Mutating a nanobody against a penicillinase repressor

The target is the penicillinase repressor from Halobacteria: MTMRDQIWNAALEQLVAKGKFKAAEVMDELDLSERQRQTVRRTLRQLEEQGWLSRESKQSGIWRLGKKGRMLLNVSEDTIDESRE

The starting nanobody, numbered sequentially along its chain: QVQLVESGGGLVQAGGSLRLSCTASGRTSSIKYMAWFRQAPGKERDRVSAIFLSGGITWYHDSVKGRFTISRDNAKNTVYLQMNSLKPEDTAVYYCAADEFLLRLVGGNPDYWGQGTQVTVSS

Predicted starting complex, target first:
């Protein structure tokens, strides 16, 4: 899998488990170093542009499923949060 | 190099229950997720439920949430689907699936599939 696919897979795992994530959690799961932070953040922004992820603002460090991601999983954002608690 | 074998399908009255089993064999160390899919006649295969083999985090399609429970027995390399309060619309061939990556699994293209087991719910 490409680095982009690995980042997306790790993000999806966090979203299914917790309903949200920070970039650092994806980096920790993938054992990535700080020098790779900008690559991770760029990839997350691309996924947001494509509708897979969302944030409240461009300044937010908290990522959630976007509309396209919720359609893929056929669940609401609240349903995902409840299934992990 | 992973084989998945489903069992436990059958005919049941609406409101009844069935328990499906899926046993993995072969190079099972390479799989991290298992899931149940189903395919009704004339329809595409749909995701039903999934489980992380490490940690046991679960996911359910909204149409089965509260009625179906996925579980695992790591000692037996087996995943179960307990199906309660069955409805005629649950009638389908149920497939076990497994993959190393969640993204492939939820995208409907996992590396490993079972042969399927028929579940028929009569009204």
């Amino acid at each position: 899998m490409t680095m982009r696919d690995q980042i997306w897979n790790a993000a999806l795992e966090q979203l299914v488990a917790k309903g949200k994530f920070k970039a650092a959690e994806v980096m920790d799961e993938l054992d990535l170093s700080e020098r790779q932070r900008q690559t991770v953040r760029r990839t997350l922004r691309q996924l947001e542009e494509q509708g897979w992820l969302s944030r409240e603002s461009k300044q937010s460090g908290i990522w959630r499923l976007g509309k396209k991601g919720r359609m893929l999983l056929n669940v609401s954002e609240d349903t995902i949060d409840e299934s992990r608690e | 190099q992973v084989q998945l074998v489903e069992s436990g399908g059958g005919l049941v009255q609406a409101g009844g229950s069935l328990r499906l089993s899926c046993t993995a064999s072969g190079r099972t160390s390479s799989i991290k997720y298992m899931a149940w899919f189903r395919q009704a006649p004339g329809k595409e295969r749909d995701r039903v439920s999934a489980i992380f083999l490490s940690g046991g985090i679960t996911w359910y399609h909204d149409s089965v949430k509260g009625r179906f429970t996925i579980s695992r027995d790591n000692a037996k390399n087996t995943v179960y689907l307990q199906m309660n309060s069955l409805k005629p619309e649950d009638t389908a061939v149920y497939y076990c699936a497994a993959d190393e990556f969640l993204l492939r699994l939820v995208g409907g293209n996992p590396d490993y599939w079972g042969q399927g087991t028929q579940v028929t719910v009569s009204s």

Every structure and binding effect here is computed rather than measured.

Does Arg104→Ile, in CDR3, make the nanobody stick better? Prediction: no, it makes binding far worse. The arginine only grazes target Met1, yet the mutant cannot be placed reliably on the target. So slight a contact does not explain the loss.

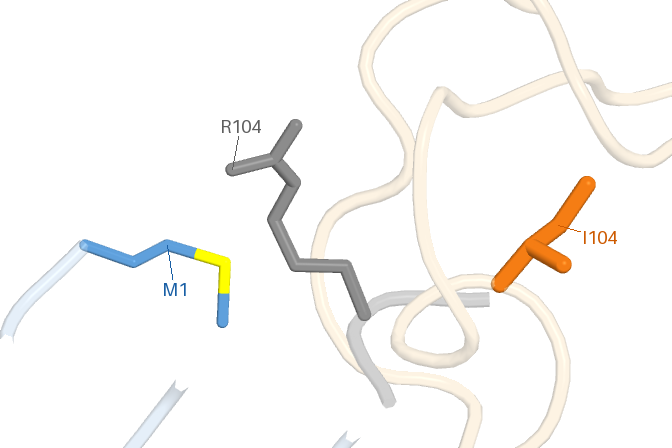
Arg104→Ile near target Met1, overlaid on the earlier pose, with the old side chain gray, the new one orange and target residues blue. Only one of the repeated predictions is pictured each time, with dashes for its possible hydrogen bonds; a bond that most other predictions lack is treated as absent in the text.

Is Trp59→Phe in CDR2, together with Leu102→Asn in CDR3, favourable or unfavourable for binding? Prediction: strongly unfavourable. Binder Trp59 rests against target Leu73, while binder Leu102 lies against target Leu12 and Glu13 and hydrogen-bonds through its backbone to target Asn9. The mutant has no convincing docked structure. Both mutations remove nonpolar surface, and either could be responsible.

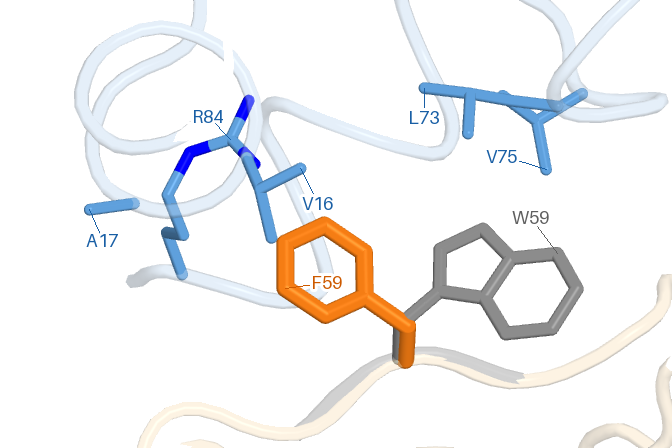
Trp59→Phe, overlaid on the earlier pose, near target Val16, Leu73 and Val75.

Would we regret ordering Leu102→Gln with Val106→Ala, both in CDR3? Prediction: probably; binding gets much worse. Glutamine brings a polar amide to the position beside target Leu12, and alanine shortens a side chain that meets target Leu73. No dependable binding arrangement emerges, perhaps because hydrophobic contact is lost, but the two effects cannot be separated.

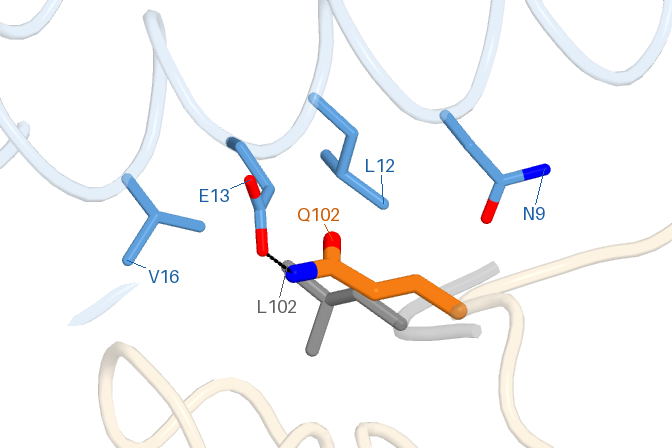
Leu102→Gln with target Asn9, Leu12, Glu13 and Val16.

Does Tyr33→Lys, in CDR1, tighten the binder's hold? Prediction: no, it weakens it greatly. The tyrosine leans on target Glu13 and hydrogen-bonds to it. Lysine could in principle pair with that acid, but the mutant finds no clear placement, suggesting that charge cannot replace the ring and its hydroxyl.

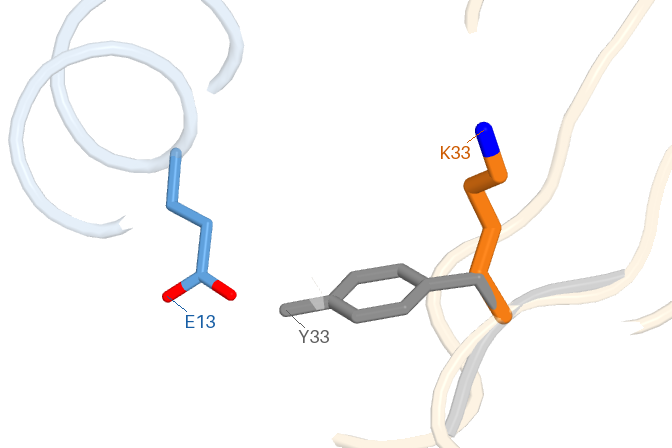
Tyr33→Lys, overlaid on the earlier pose, beside target Glu13.

Is Leu103→Thr, in CDR3, favourable or unfavourable? Prediction: neither; it looks neutral. Threonine keeps the leucine's contacts with target Trp8 and Asn9, including the backbone hydrogen bond to Asn9, and adds target Leu12. A smaller side chain apparently suffices. The starting design remains the current lead.

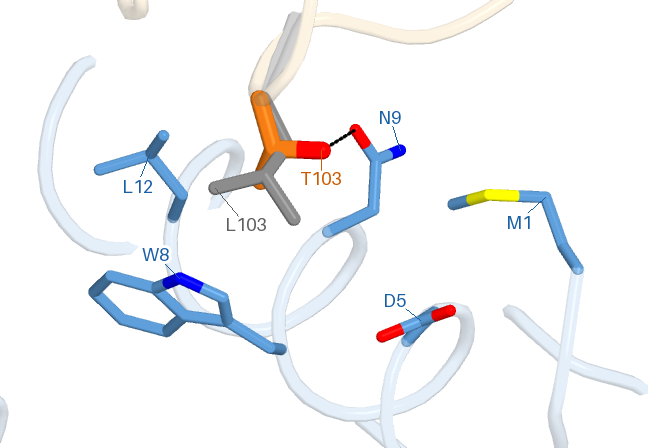
Leu103→Thr with target Trp8, Asn9 and Leu12.

Is Phe101→Ile, in CDR3, a mutation we would regret? Prediction: no, it improves binding. Phenylalanine contacts target Met1 and Asn9, whereas isoleucine meets target Asp5, and the nanobody shifts. Binder Tyr33 now touches and hydrogen-bonds to target Asn9, and framework Arg47 settles against target Leu72, although binder Leu103 loses its hold on that asparagine. The smaller side chain may allow a better overall fit. This mutant becomes the current lead.

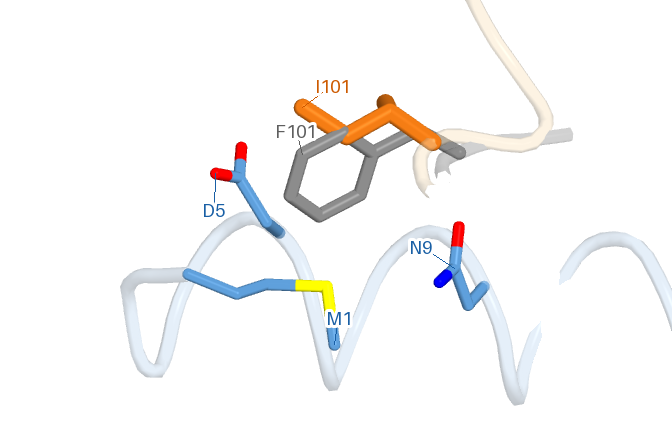
Phe101→Ile near target Met1, Asp5 and Asn9, with the old binder overlaid on the new pose.

Does Trp59→Val help the binder stick? Prediction: no, binding gets worse. Where the broad ring presses on target Leu73, valine only brushes the target's Val16, Leu73 and Val75. The pose shifts, undoing the recent gains at binder Tyr33 and Arg47, though CDR3 picks up contacts with target Asn9 and Leu72. Valine may be too short for this hydrophobic patch.

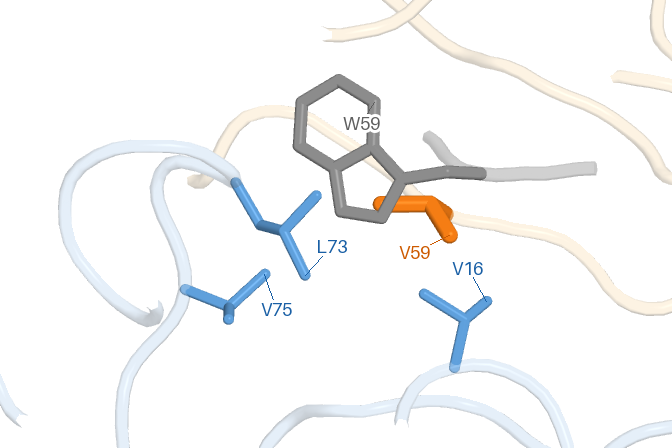
Trp59→Val with target Val16, Leu73 and Val75.

Would you call the binder mutation Ile101→Val favourable or unfavourable? Prediction: neither; binding stays roughly where it was. Valine keeps the contact with target Asp5 and also reaches target Met1, so isoleucine's extra carbon seems dispensable. The current lead keeps Ile101.

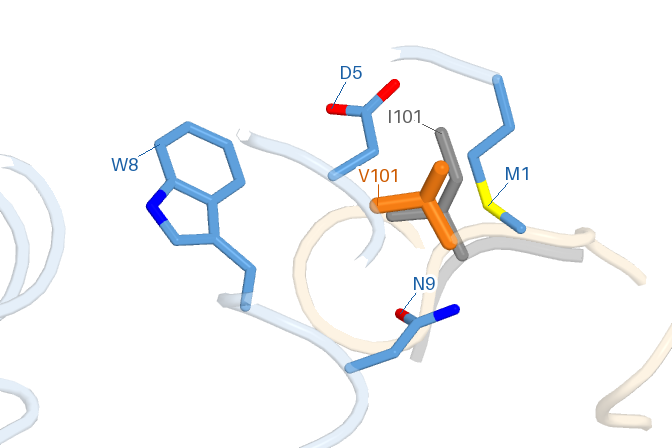
Ile101→Val with target Met1, Asp5, Trp8 and Asn9.

Would we regret putting Leu102→Ile into the binder? Prediction: probably; binding gets far worse. Isoleucine retains the backbone hydrogen bond to target Asn9 and the contact with target Leu12, while trading the target's Glu13 for its Trp8 and Asn9. These contacts do not account for so large a drop.

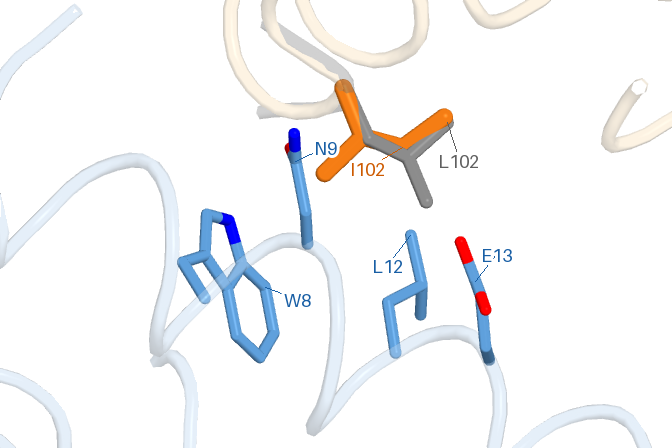
Leu102→Ile with target Trp8, Asn9, Leu12 and Glu13.

Does Phe52→Tyr, in CDR2, strengthen binding? Prediction: no, it weakens it sharply. The phenylalanine lies against target Glu13 and Val16, and with tyrosine the docking becomes uncertain. The added hydroxyl may lack room or a suitable partner.

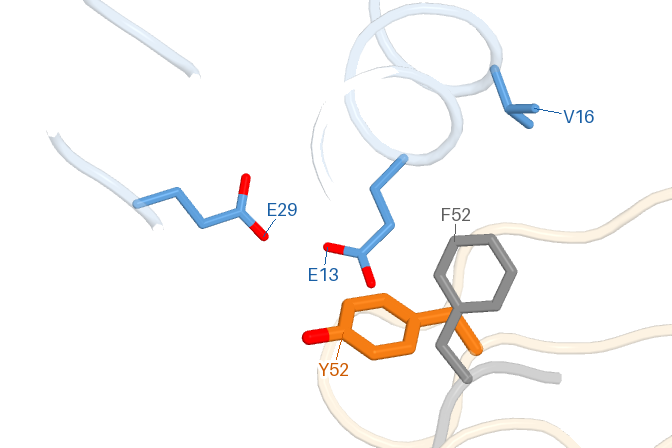
Phe52→Tyr with target Glu13, Val16 and Glu29.

Is the CDR2 pair Ile57→Val and Trp59→Leu favourable or unfavourable? Prediction: favourable. Binder Val57 sits against target Val16 and Ala17, which isoleucine only skims, while binder Leu59 exchanges tryptophan's firm contact with target Leu73 for light ones with target Val16, Leu73 and Val75. Binder Arg47 moves from target Leu72 to Leu73, hydrogen-bonding to its backbone, and the hydrogen bond to target Asn9 passes from binder Tyr33 back to the backbone of binder Leu103. Smaller aliphatic side chains may seat the loop better, but neither mutation can take the credit alone. Both enter the current lead.

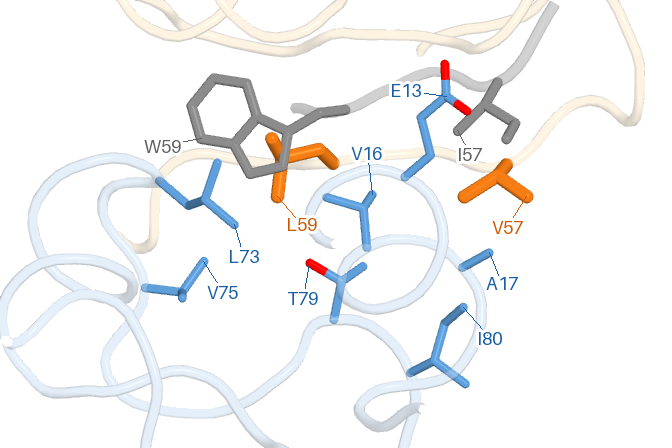
Ile57→Val and Trp59→Leu with target Val16, Ala17, Leu73 and Val75.

On this background, would we regret ordering the Tyr33→Lys mutant? Prediction: probably; binding gets much worse. The binder's tyrosine still touches and hydrogen-bonds to target Glu13, and without it no trustworthy complex emerges. The altered CDR2 apparently cannot compensate.

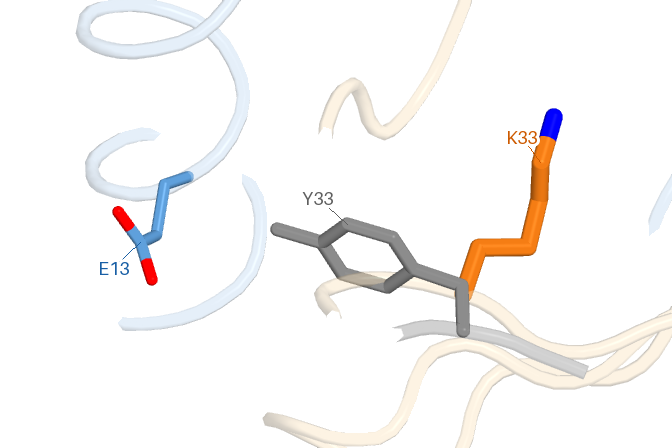
Tyr33→Lys beside target Glu13.

Do Ile101→Val and Leu103→Pro together make the binder stick better? Prediction: no, far worse. Binder Ile101 now touches target Met1, and binder Leu103 nestles against target Trp8, Asn9 and Leu12, with its backbone hydrogen bond to Asn9. The mutant has no reliable placement. Proline, which restricts the backbone and lacks an amide hydrogen, is the likelier cause, since the valine alone looks neutral in an earlier background.

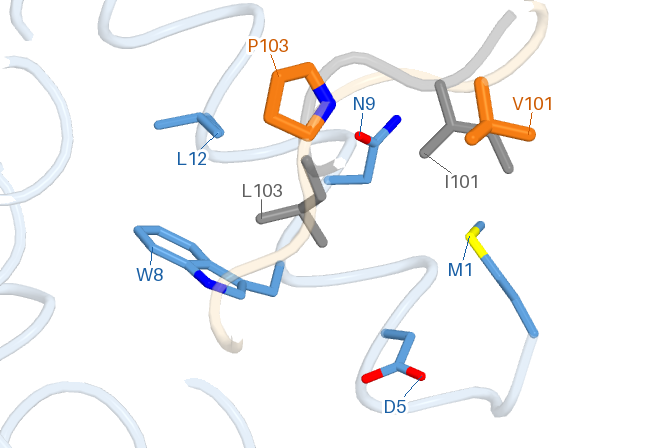
Ile101→Val and Leu103→Pro, overlaid on the earlier pose, near target Met1, Trp8, Asn9 and Leu12.

Is Leu102→Thr favourable or unfavourable for the binder? Prediction: neither; it looks neutral. Threonine gives up target Glu13 but keeps target Leu12 and the backbone bond to target Asn9, adding hydrogen bonds to that asparagine and the target backbone at Trp8 and Asn9. Target Glu13 loses its hydrogen bond with binder Tyr33 and gains others with the backbone of binder Gly55 and Gly56. Gains and losses seem to cancel, and the current lead keeps Leu102.

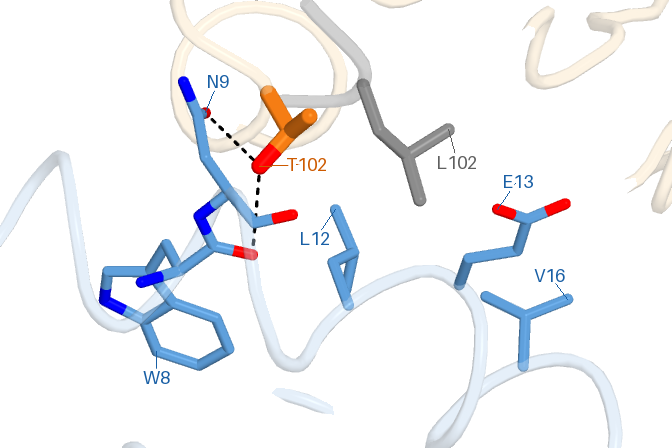
Leu102→Thr with target Trp8, Asn9, Leu12 and Glu13.

Would we regret a binder carrying both Phe52→Tyr and Leu103→Lys? Prediction: probably; binding falls steeply. The tyrosine still meets target Glu13 and Val16. The lysine keeps target Trp8 and forms a salt bridge with target Asp5, but loses target Asn9 and Leu12, and the nanobody docks differently. The tyrosine alone fares badly in an earlier background, so lysine's share is unclear.

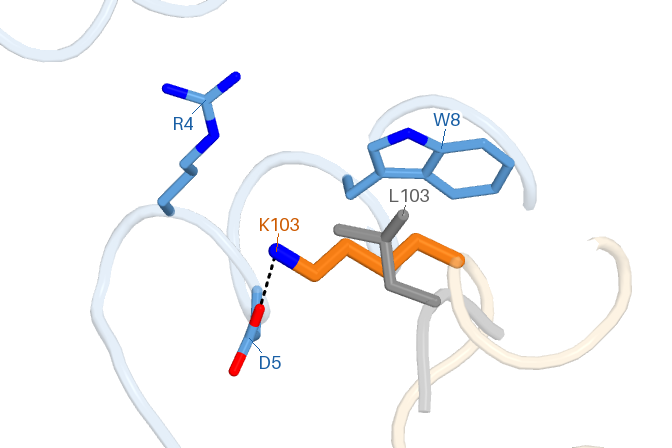
Leu103→Lys near target Arg4, Asp5 and Trp8, with the old binder overlaid on the new pose.

Does Gly107→Gln, in CDR3, give the binder a better grip? Prediction: yes, it improves binding. Both residues make only glancing contact with target Leu72, so the local contacts do not explain the gain. Elsewhere, binder Arg47 adds a hydrogen bond to the backbone of target Leu72 while easing off target Leu73, and framework Lys65 gains one to target Thr79. The benefit may be indirect. This mutant becomes the current lead.

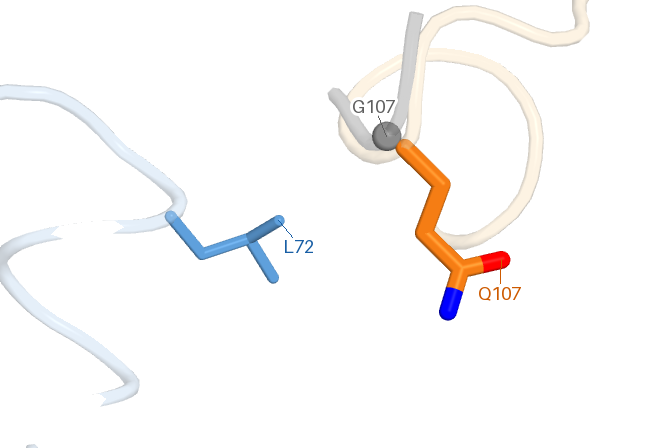
Gly107→Gln beside target Leu72.

With Gln107 in the binder, is Tyr33→Lys favourable or unfavourable? Prediction: strongly unfavourable. Unlike the tyrosine on target Glu13, the lysine finds no lasting partner. The pose shifts, and binder Lys32 forms a salt bridge with that glutamate instead, while binder Arg47, Val57 and His61 lose contacts with target Leu73, Ala17 and Asn74, respectively. A nearby charge seems a poor substitute for tyrosine.

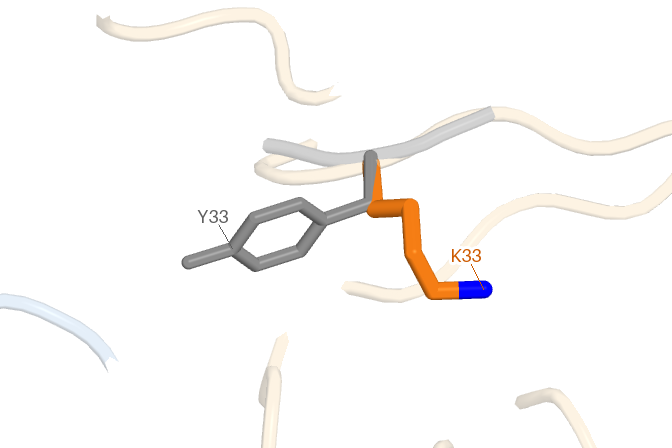
Tyr33→Lys, with the old binder overlaid on the new pose and no target residue close enough to draw.

The best design overall carries Ile57→Val, Trp59→Leu, Phe101→Ile and Gly107→Gln. It has a confidently modelled interface and is predicted to bind far better than the start.

Its sequence: QVQLVESGGGLVQAGGSLRLSCTASGRTSSIKYMAWFRQAPGKERDRVSAIFLSGGVTLYHDSVKGRFTISRDNAKNTVYLQMNSLKPEDTAVYYCAADEILLRLVQGNPDYWGQGTQVTVSS

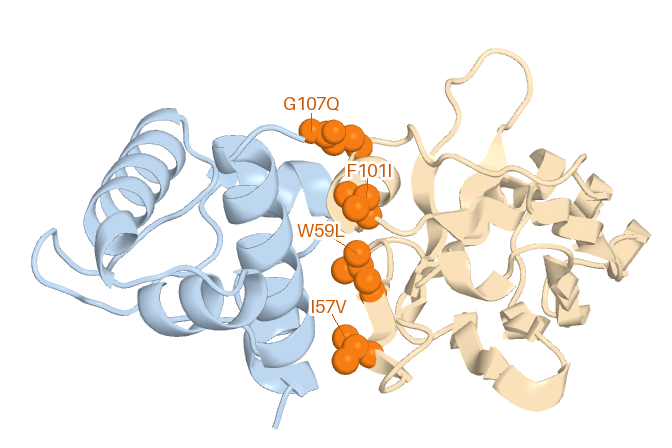
The final complex, with the target pale blue, the binder pale orange and the mutated side chains as orange spheres.

What, then, does this target want? Along the target helix bearing Trp8, Asn9, Leu12, Glu13 and Val16, the predictions favour binder Tyr33 hydrogen-bonded to the glutamate, binder Phe52 against the valine, and binder Leu102 and Leu103 supplying nonpolar contact and backbone hydrogen bonds to the asparagine. Threonine is tolerated in place of either leucine.

They also favour modest aliphatic side chains on the binder: isoleucine or valine at 101, and Val57 paired with Leu59 near target Val16, Ala17 and Leu73. Binder Val106 covers target Leu72 and Leu73, and glutamine is preferred to glycine at binder position 107. The framework contributes too, with Arg47, His61, Asp62 and Lys65 engaging the target between Leu72 and Thr79.

In the binder, the predictions argue against lysine at 33, tyrosine at 52, valine at 59, isoleucine at 102 or 104, and the tested pairs that put an amide side chain at 102 or proline or lysine at 103. Neither a conservative substitution nor a new salt bridge guarantees better predicted binding.